# An antibody Fv against a Bdellovibrio Hsp90 activator homologue

The target is the Activator of Hsp90 ATPase homologue 1/2-like C-terminal domain-containing protein from Bdellovibrio.

Target sequence, whose residues carry no prefix: MKDSIELSINLKASSGWIWNALTDRGELENWWSESVVLEPKVGGAFKEPWMDDEGDKQMASGKVVKLKKEQFITFTWREKSWPKTAVTECTFTIEDTGKERVLTLEHSGWDTLPAEIRAKTIKDFKVGWGYHLKELKSYLDD

Starting Fv, with heavy (H:) and light (L:) chains each numbered sequentially: VH: QVQLVQSGAEVKKPGASVKVSCKASGYTLTRNQTHWVRQAPGQGLEWMGYINLTTGYTKYNEKFKGKATMTSDTSASTAYMELSSLRSDDTAVYYCARDKDKRHALAYWGQGTTVTVSS VL: DIVMTQSPSTLSASVGDRVTITCKASQSIDKRLAWYQQKPGKAPKLLISDASKLESGVPSRFSGSGSGTEFTLTISSLQPDDFATYFCQQSVFSTYTFGQGTKLEIK

This is the structural model for those sequences.
């Protein structure tokens, strides 16, 4: 059994619109955050700065490792507070079923985190991704 | 009620620069993009780009890269656009505009700033 | 870049006429289209967003339709206040492109 997050939503929007929402900074502001960057090219940056509940500056960051326009984008994810050996991987995949598109988020590589924080971290990320994907569906299909 | 108030008309010589301001009021806005739109005399509307007042991120119409520079003062709710190396064909009315929601339509417009470039 | 082409460039009509203005996109923009009215010396006024959604305070004689590459603005019964220039605008990829405008003149 793979220790990964996998969430899917159905979208009426075209593959081109979904791709734009995932990769254009002006679009990311509408459903993820004003500060998120995901550059759609191999080696492109992923960045998400944020302030935690204690008021400390946090950063999620990574690089795009592979992509195919309007089909998928895969990028690495590590956080400032994680050990240097900890890195996870996100993939957004767009599948066109004819009448609708299915967008799937897969977030894996949690076994690179210390075992003592792994279960809580996965739970927190699943909640956060669930929220963001709900916002994306509202943004694109409403 | 959202209002956008722009700085006054400017008359400039070729080669000079000009900086136009756009002050927003109405603190409940959820979208922070301020767009700039140009209209030359007797012509249509041209989108120049936008600046996000919170993050400072800018996106320019390629036509205006190197000509226009957009900046902001978040504490004053003010966007700025500077035009450099002015030429007579930069003579136009310059509007700032903002959307009110996620519909990507410009619901709020400033009154326009006329920039005249003449020798 | 997406090119927005309006037709006609100028339209002459009488009060009470039904008028239709067309906007064509060089590639699909789904429903990401807005219509604006502009009177001389004034800023543009938003009429319609998302191709067909009428803005608050805009008279119901205005309507929009279309999806993909071809869109129409219709005024069902022209009033004196409607003589103006009309612009369509697309917003795909967080870039905004206006059509060249349609001037609606009194006949």
């Amino acid at each position: 059994m793979k220790d990964s997050i996998e969430l899917s939503i159905n979208l009426k929007a075209s593959s081109g619109w979904i791709w734009n929402a995932l990769t254009d900074r002006g679009e990311l502001e509408n459903w993820w955050s004003e500060s998120v960057v995901l550059e759609p090219k191999v080696g492109g940056a992923f960045k998400e700065p944020w302030m935690d509940d204690e008021g400390d500056k946090q950063m999620a960051s990574g690089k795009v490792v592979k992509l195919k326009k309007e089909q998928f984008i895969t990028f690495t994810w590590r956080e400032k507070s994680w050990p240097k050996t900890a890195v996870t991987e996100c993939t957004f995949t767009i599948e066109d079923t004819g009448k609708e598109r299915v967008l799937t988020l897969e977030h894996s590589g949690w076994d690179t985190l210390p075992a003592e924080i792994r279960a809580k971290t996965i739970k927190d990320f699943k909640v956060g991704w669930g929220y963001h994907l709900k916002e994306l569906k509202s943004y694109l299909d409403d | 009620q959202v209002q956008l108030v722009q700085s006054g008309a400017e008359v400039k010589k070729p080669g000079a620069s000009v900086k136009v301001s756009c002050k927003a009021s109405g603190y409940t806005l959820t979208r922070n993009q301020t767009h700039w739109v140009r209209q030359a005399p007797g012509q249509g509307l041209e989108w120049m780009g936008y600046i996000n007042l919170t993050t400072g991120y800018t996106k320019y119409n390629e036509k205006f890269k190197g000509k226009a520079t957009m900046t902001s003062d978040t504490s004053a709710s003010t966007a700025y656009m500077e035009l450099s190396s002015l030429r007579s064909d930069d003579t136009a009315v310059y509007y700032c505009a903002r959307d009110k929601d996620k519909r990507h339509a410009l619901a709020y417009w400033g009154q326009g700033t006329t920039v005249t470039v003449s020798s | 870049d997406i090119v927005m082409t309006q037709s006609p460039s100028t339209l002459s009509a009488s009060v009470g006429d039904r008028v239709t203005i067309t906007c064509k996109a060089s590639q699909s923009i789904d429903k990401r289209l807005a219509w604006y009215q502009q009177k001389p010396g004034k800023a543009p006024k938003l009429l319609i967003s998302d191709a067909s959604k009428l803005e608050s305070g805009v008279p119901s004689r205005f309507s929009g339709s279309g999806s993909g590459t071809e869109f129409t603005l219709t005024i069902s019964s022209l009033q004196p206040d409607d003589f103006a220039t009309y612009f369509c605008q697309q917003s795909v990829f967080s870039t905004y492109t206006f059509g060249q405008g349609t001037k609606l003149e009194i006949k």

All structures and effects on binding described here are computed predictions, not laboratory measurements.

## CDR-H2 and CDR-L3

Trial 1 combines H:T54I and L:F93V, and predicted binding worsens. In the starting design, our incumbent, H:T54 only grazes E34, while the L:F93 ring rests against N20. Valine may be too short to fill that space, but the variant cannot be placed reliably on the target, and this trial does not separate the substitutions.

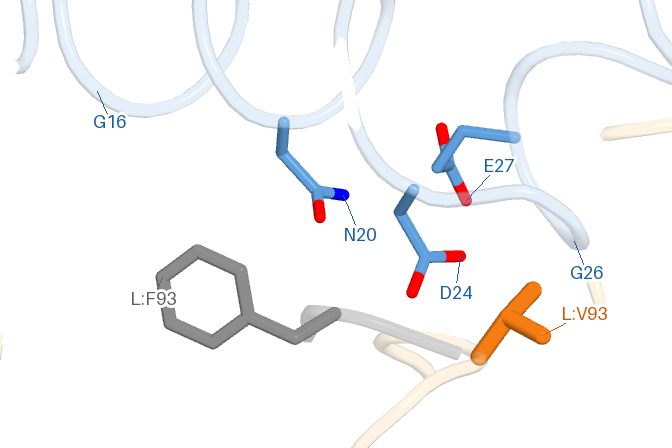
L:F93V laid onto the earlier pose, with the old side chain gray, the new one orange, and target residues including N20, D24 and E27 blue. In every panel, a dashed line is a polar contact in that particular model; some don't hold up in repeat predictions, and the text doesn't count them.

Following H:N52L in trial 2, the modelled complex is far less stable. The asparagine hydrogen-bonds to E29 and E34, and with leucine no dependable pose emerges. The side chains are similar in size, so I suspect the chemistry: leucine offers these carboxylates no donor.

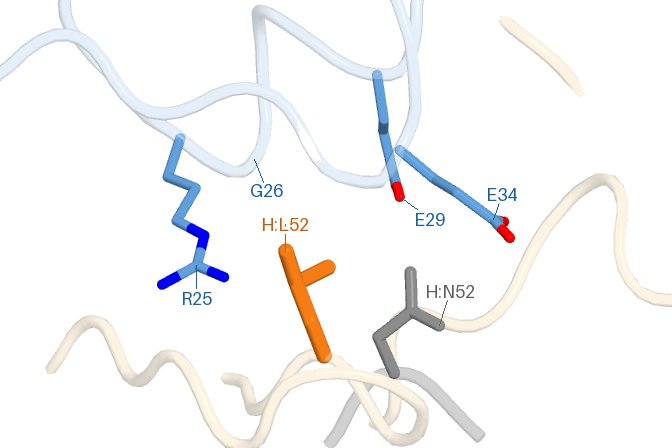
H:N52L beside target R25, G26, E29 and E34.

## The heavy chain near E29 and the light chain near W17

With H:Q33R and H:D99L in trial 3, the Fv is predicted to bind less tightly. H:Q33 donates a hydrogen bond to E29, H:D99 has no persistent target contact, and the variant's placement is uncertain. Arginine might be too long despite its attractive charge, or losing the aspartate might disturb CDR-H3.

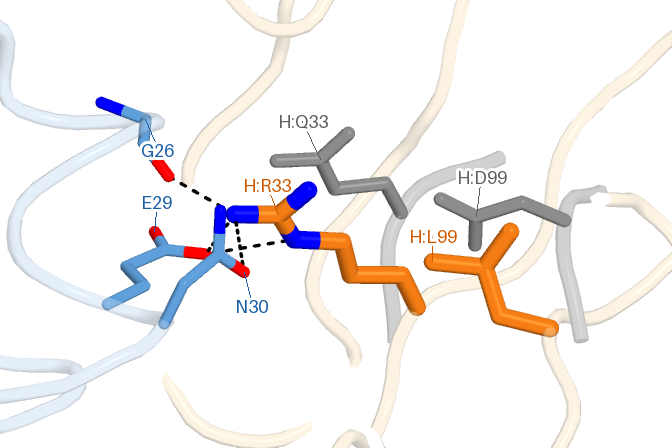
H:Q33R and H:D99L with target G26, E29 and N30.

Predicted binding holds with L:D30E in trial 4. Glutamate lies against W17 as aspartate does, so the site seems to accommodate an extra methylene. Elsewhere, L:S94 gains a hydrogen bond to the E27 backbone and H:K102 comes off Y139. With no net advantage, the incumbent stays.

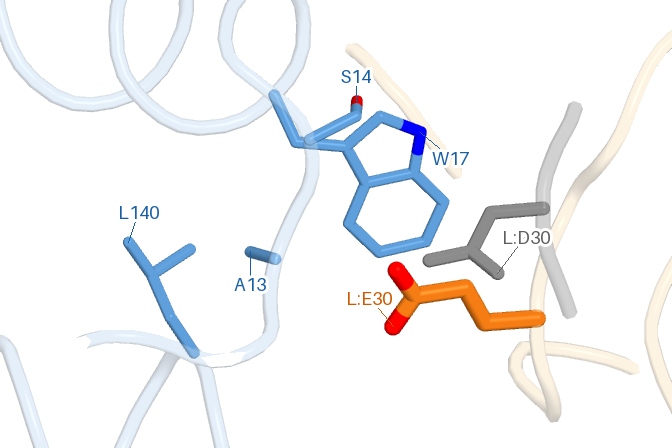
L:D30E beside target A13, S14, W17 and L140.

## The heavy-chain face from R25 to E34

Following H:Y57Q in trial 5, the computed complex is much less stable. The tyrosine in CDR-H2 lies against R25, and the glutamine variant has no well-defined binding mode. An aromatic ring gives arginine a broad, flat surface, which a flexible amide probably cannot replace.

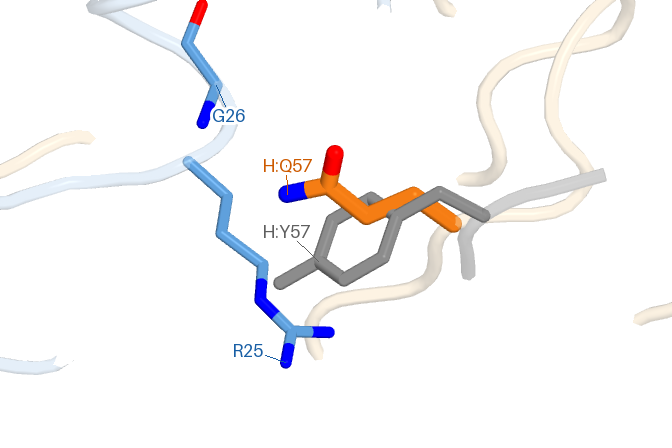
H:Y57Q beside target R25 and G26.

With H:R31S and L:D30E in trial 6, the Fv is expected to bind about as tightly, and neither is kept. Serine in CDR-H1 gives up the arginine's hydrogen bond to N30, while L:E30 stays on W17 and bonds to the S14 backbone. The H:N52 bond to E34 also goes. Either the lost contacts matter little or the changes offset each other.

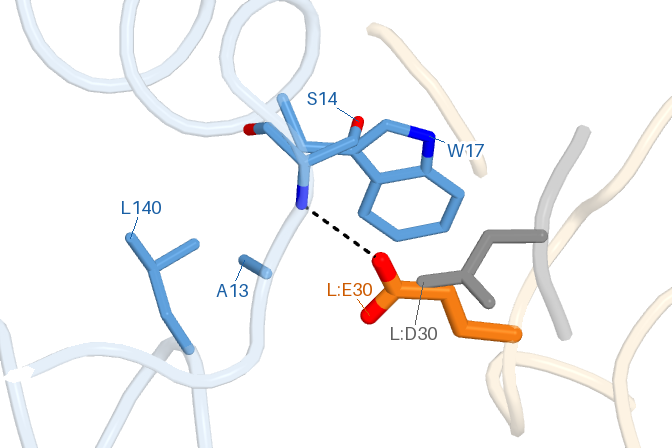
L:D30E with target S14 and W17, alongside A13 and L140.

In trial 7, modelled binding holds with H:T54I alone, leaving the incumbent in place. Isoleucine brushes E34 just as threonine does, so the hydroxyl seems dispensable. This points to L:F93V as the likelier cause of the loss in trial 1.

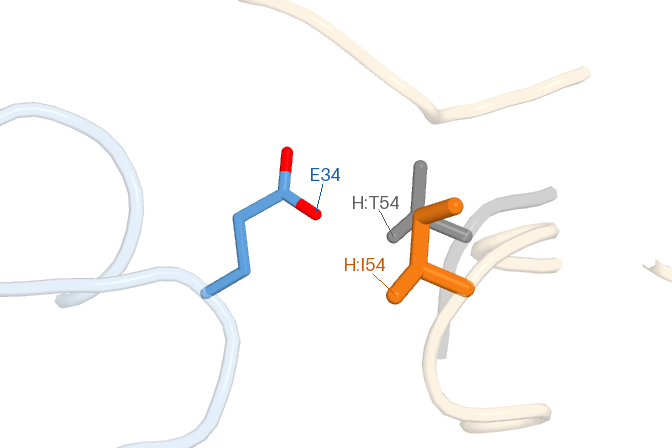
H:T54I beside target E34.

Following H:Q33N in trial 8, the predicted complex is less stable. Asparagine keeps the amide but is a methylene shorter, and the hydrogen bond to E29 dwindles to a glancing contact. New light-chain contacts with W17, E27 and Y139 do not compensate. I infer that this position needs glutamine's particular reach, which would also fit trial 3.

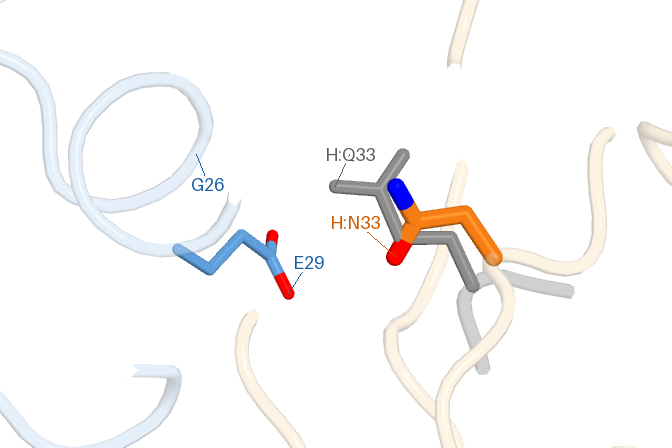
H:Q33N beside target G26 and E29.

With H:R31K in trial 9, the Fv is predicted to bind about as tightly, so the incumbent stands. Lysine only skims N30, where arginine makes a hydrogen bond, and H:N52 again lets go of E34. Neither bond looks essential, which suggests that E29 is the more important partner of H:N52.

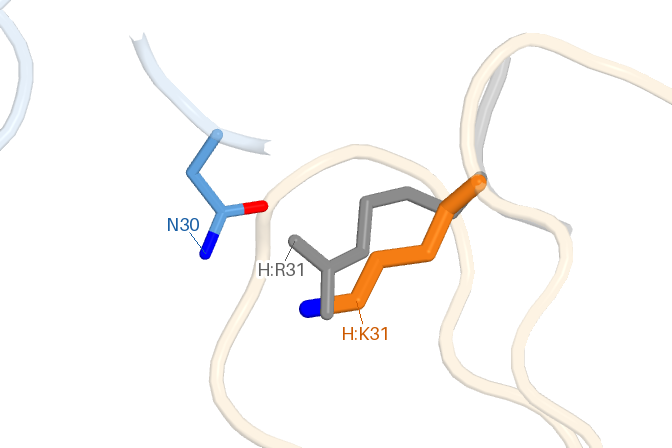
H:R31K beside target N30.

## W17 and the target's C-terminal end

Computed binding worsens with L:R32F in trial 10. The arginine in CDR-L1 rests on W17, but the phenylalanine variant yields no trustworthy pose to compare. A ring could in principle pack on tryptophan too, so arginine's charge or hydrogen bonding may matter here, near the target's acidic end.

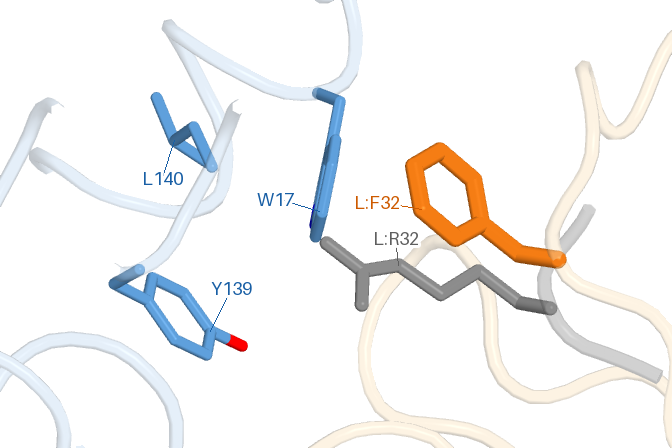
L:R32F beside target W17, Y139 and L140.

Following H:R103K and L:V92P in trial 11, the modelled complex is more stable, and this variant becomes the incumbent. In CDR-H3, H:K103 lightly touches Y139 and D142, where arginine has no lasting contact. In CDR-L3, valine's packing on W17 gives way to light proline contacts with W17 and E27.

Next door, L:F93 settles onto W17, although L:S94 loses its hydrogen bonds to D24 and E27, and H:N52 its bond to E34. These contacts do not readily explain the gain. Proline may favor a useful loop shape, but neither substitution can be credited alone.

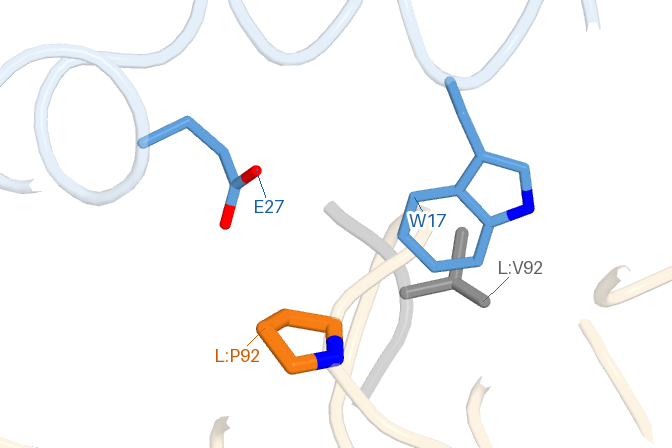
L:V92P beside target W17 and E27.

With L:D30R in trial 12, the Fv is predicted to bind more tightly, and the substitution joins the incumbent. The aspartate, by now hydrogen-bonded to S14 and W17, also lies against the tryptophan. Arginine gives up those bonds but packs against A13 and W17, bonds to the L140 backbone and forms a salt bridge with D142. L:R32 also gains contact with Y139, and L:S94 bonds to E27. A long cationic side chain seems well suited to spanning the tryptophan and the acidic tail.

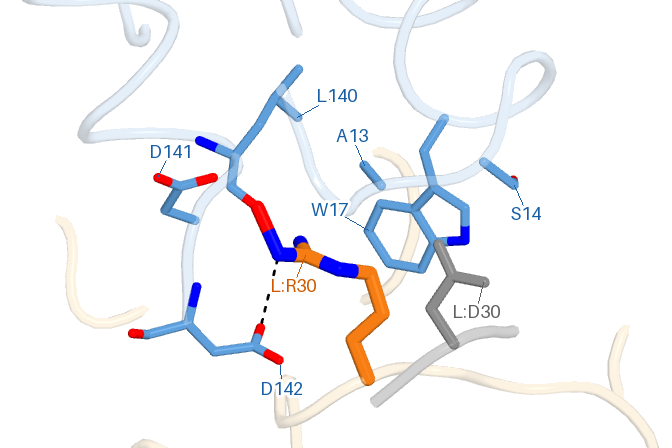
L:D30R among target A13, S14, W17, L140, D141 and D142.

Trial 13 pairs H:R31S with the reversion L:R30D, and predicted binding worsens. Serine loses the hydrogen bond to N30, while aspartate returns to S14 and W17, abandoning L140 and D142. L:R32 also comes away from Y139. Since H:R31S is tolerated in trial 6, I suspect the reversion, though this pair cannot establish it.

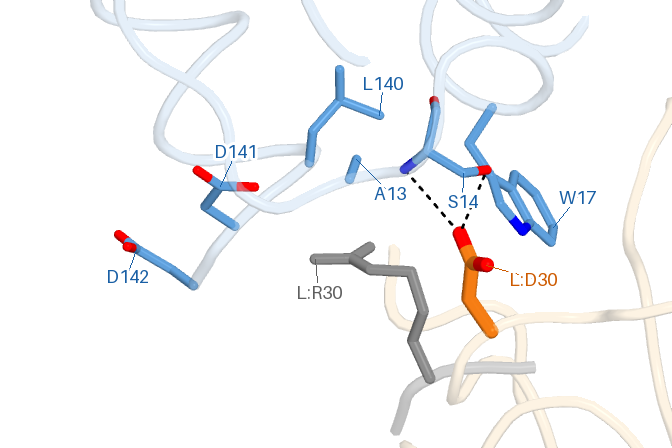
L:R30D with target S14, W17, L140 and D142.

## Around the heavy-chain contact loops

Following H:T34V in trial 14, the computed complex is more stable, and valine is carried forward. Neither residue makes steady contact with the target from this CDR-H1 position, yet H:N52 regains its hydrogen bond to E34 and H:T54 closes onto the same glutamate. The effect is presumably indirect: replacing a hydroxyl with a methyl may improve packing within the domain and help position CDR-H2.

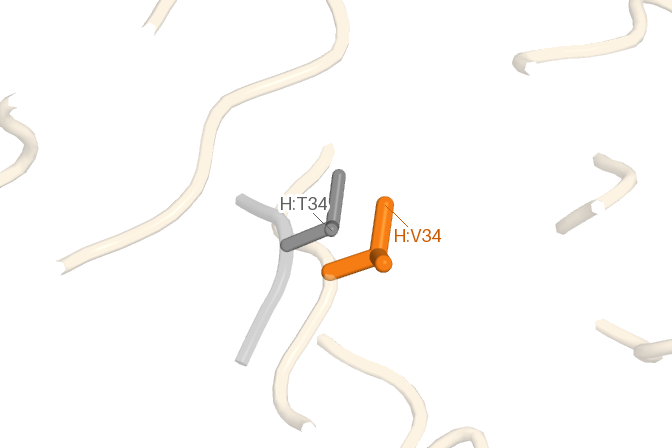
H:T34V, with no target residue near enough to be drawn.

With H:Y50N in trial 15, the Fv is expected to bind far less tightly. The tyrosine has only marginal contact with G26 and E29, and asparagine has none that persists. Hydrogen bonds from H:N52 to E34 and from L:R32 to Y139 also disappear. The direct contacts seem too slight for so large a loss, so the ring may be buttressing neighboring loops.

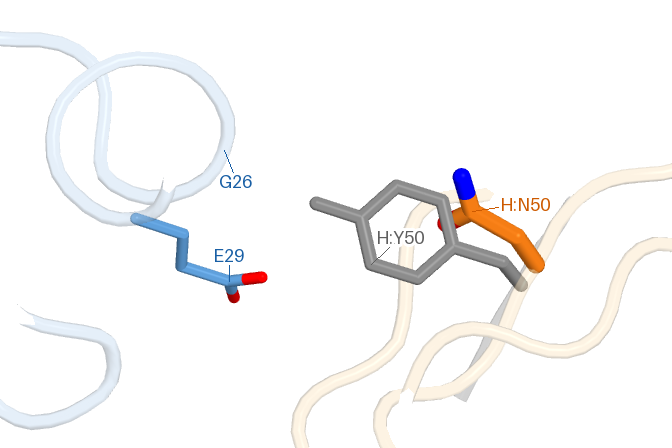
H:Y50N near target G26 and E29.

## CDR-L1 and the acidic tail

Modelled binding worsens sharply with L:R30E and L:S91N in trial 16. Glutamate keeps W17 and bonds to S14, but forfeits arginine's contacts with A13, L140 and D142. Neither serine nor asparagine at L:91 steadily engages the target, though nearby L:S94 loses its packing on G26 and its backbone bond to E27. Charge reversal plausibly hurts, and asparagine may also disturb CDR-L3, but their shares are unknown.

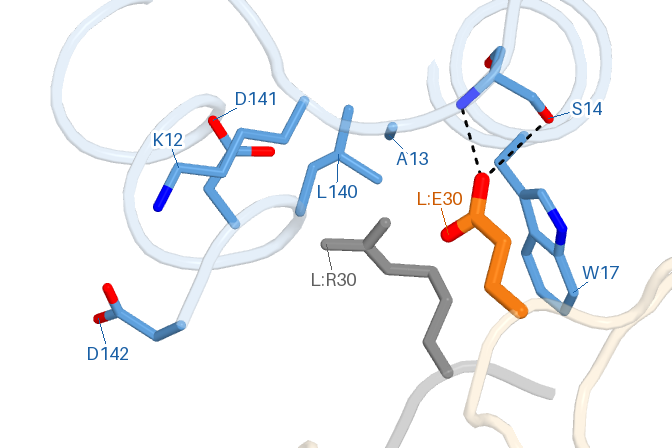
L:R30E among target K12, A13, S14, W17 and L140 to D142.

Following L:R30D alone in trial 17, the predicted complex is less stable, so arginine stays. Aspartate bonds to S14 and W17 in place of the links to L140 and D142, and L:F93 slips off W17. The reversion is thus costly by itself, which supports the reading of trial 13. It also suggests why trial 4 is neutral: exchanging one acid for another leaves the tail without this positive partner.

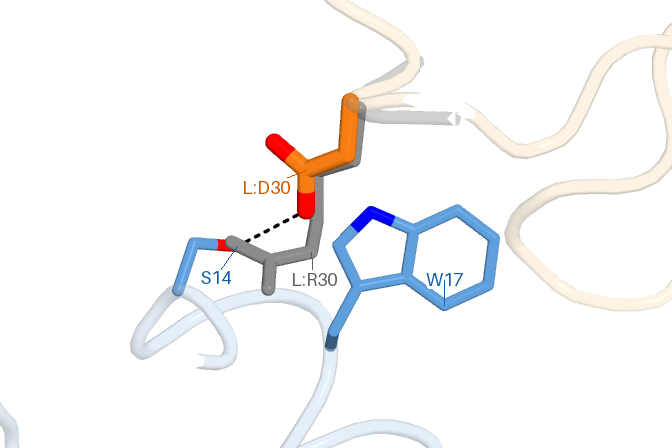
L:R30D beside target S14 and W17, with the old binder laid onto the new pose.

## The whole interface

The best design is the incumbent from trial 14, carrying H:T34V, H:R103K, L:D30R and L:V92P. It is predicted to bind far better than the starting Fv, and its interface is modelled with confidence.

Final sequence: VH: QVQLVQSGAEVKKPGASVKVSCKASGYTLTRNQVHWVRQAPGQGLEWMGYINLTTGYTKYNEKFKGKATMTSDTSASTAYMELSSLRSDDTAVYYCARDKDKKHALAYWGQGTTVTVSS VL: DIVMTQSPSTLSASVGDRVTITCKASQSIRKRLAWYQQKPGKAPKLLISDASKLESGVPSRFSGSGSGTEFTLTISSLQPDDFATYFCQQSPFSTYTFGQGTKLEIK

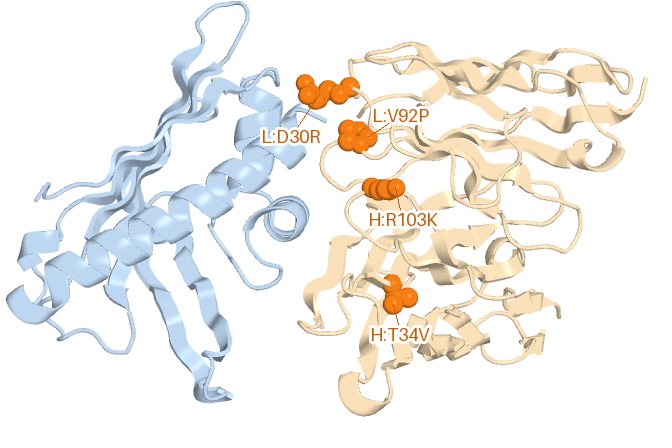
The final complex, with the target pale blue, the binder pale orange and the side chains that differ from the start as orange spheres.

On the light chain, the predictions favor long, positive side chains where W17 meets the target's acidic end. In the final model, L:R30 and L:R32 both lie on W17 and form salt bridges with D142. L:P92 and L:F93 add cover over W17, with the phenylalanine also reaching N20, while L:S94 hydrogen-bonds to E27 and N30. Proline at L:92 is supported only together with lysine at H:103.

On the heavy chain, they favor amide donors of suitable length for E29, namely H:Q33 and H:N52, an aromatic ring at H:57 against R25, and tyrosine at H:50 and valine at H:34, probably as structural support. H:K59 and H:K102 pair with D24 and E135, though no trial tests them. H:31 and H:54 appear more forgiving.

The predictions argue against an acid at L:30, a hydrophobic replacement for H:N52 or L:R32, a shorter side chain at H:33, and removing the rings at H:50, H:57 and probably L:93. They also caution against treating a residue as expendable simply because it has little contact with the target.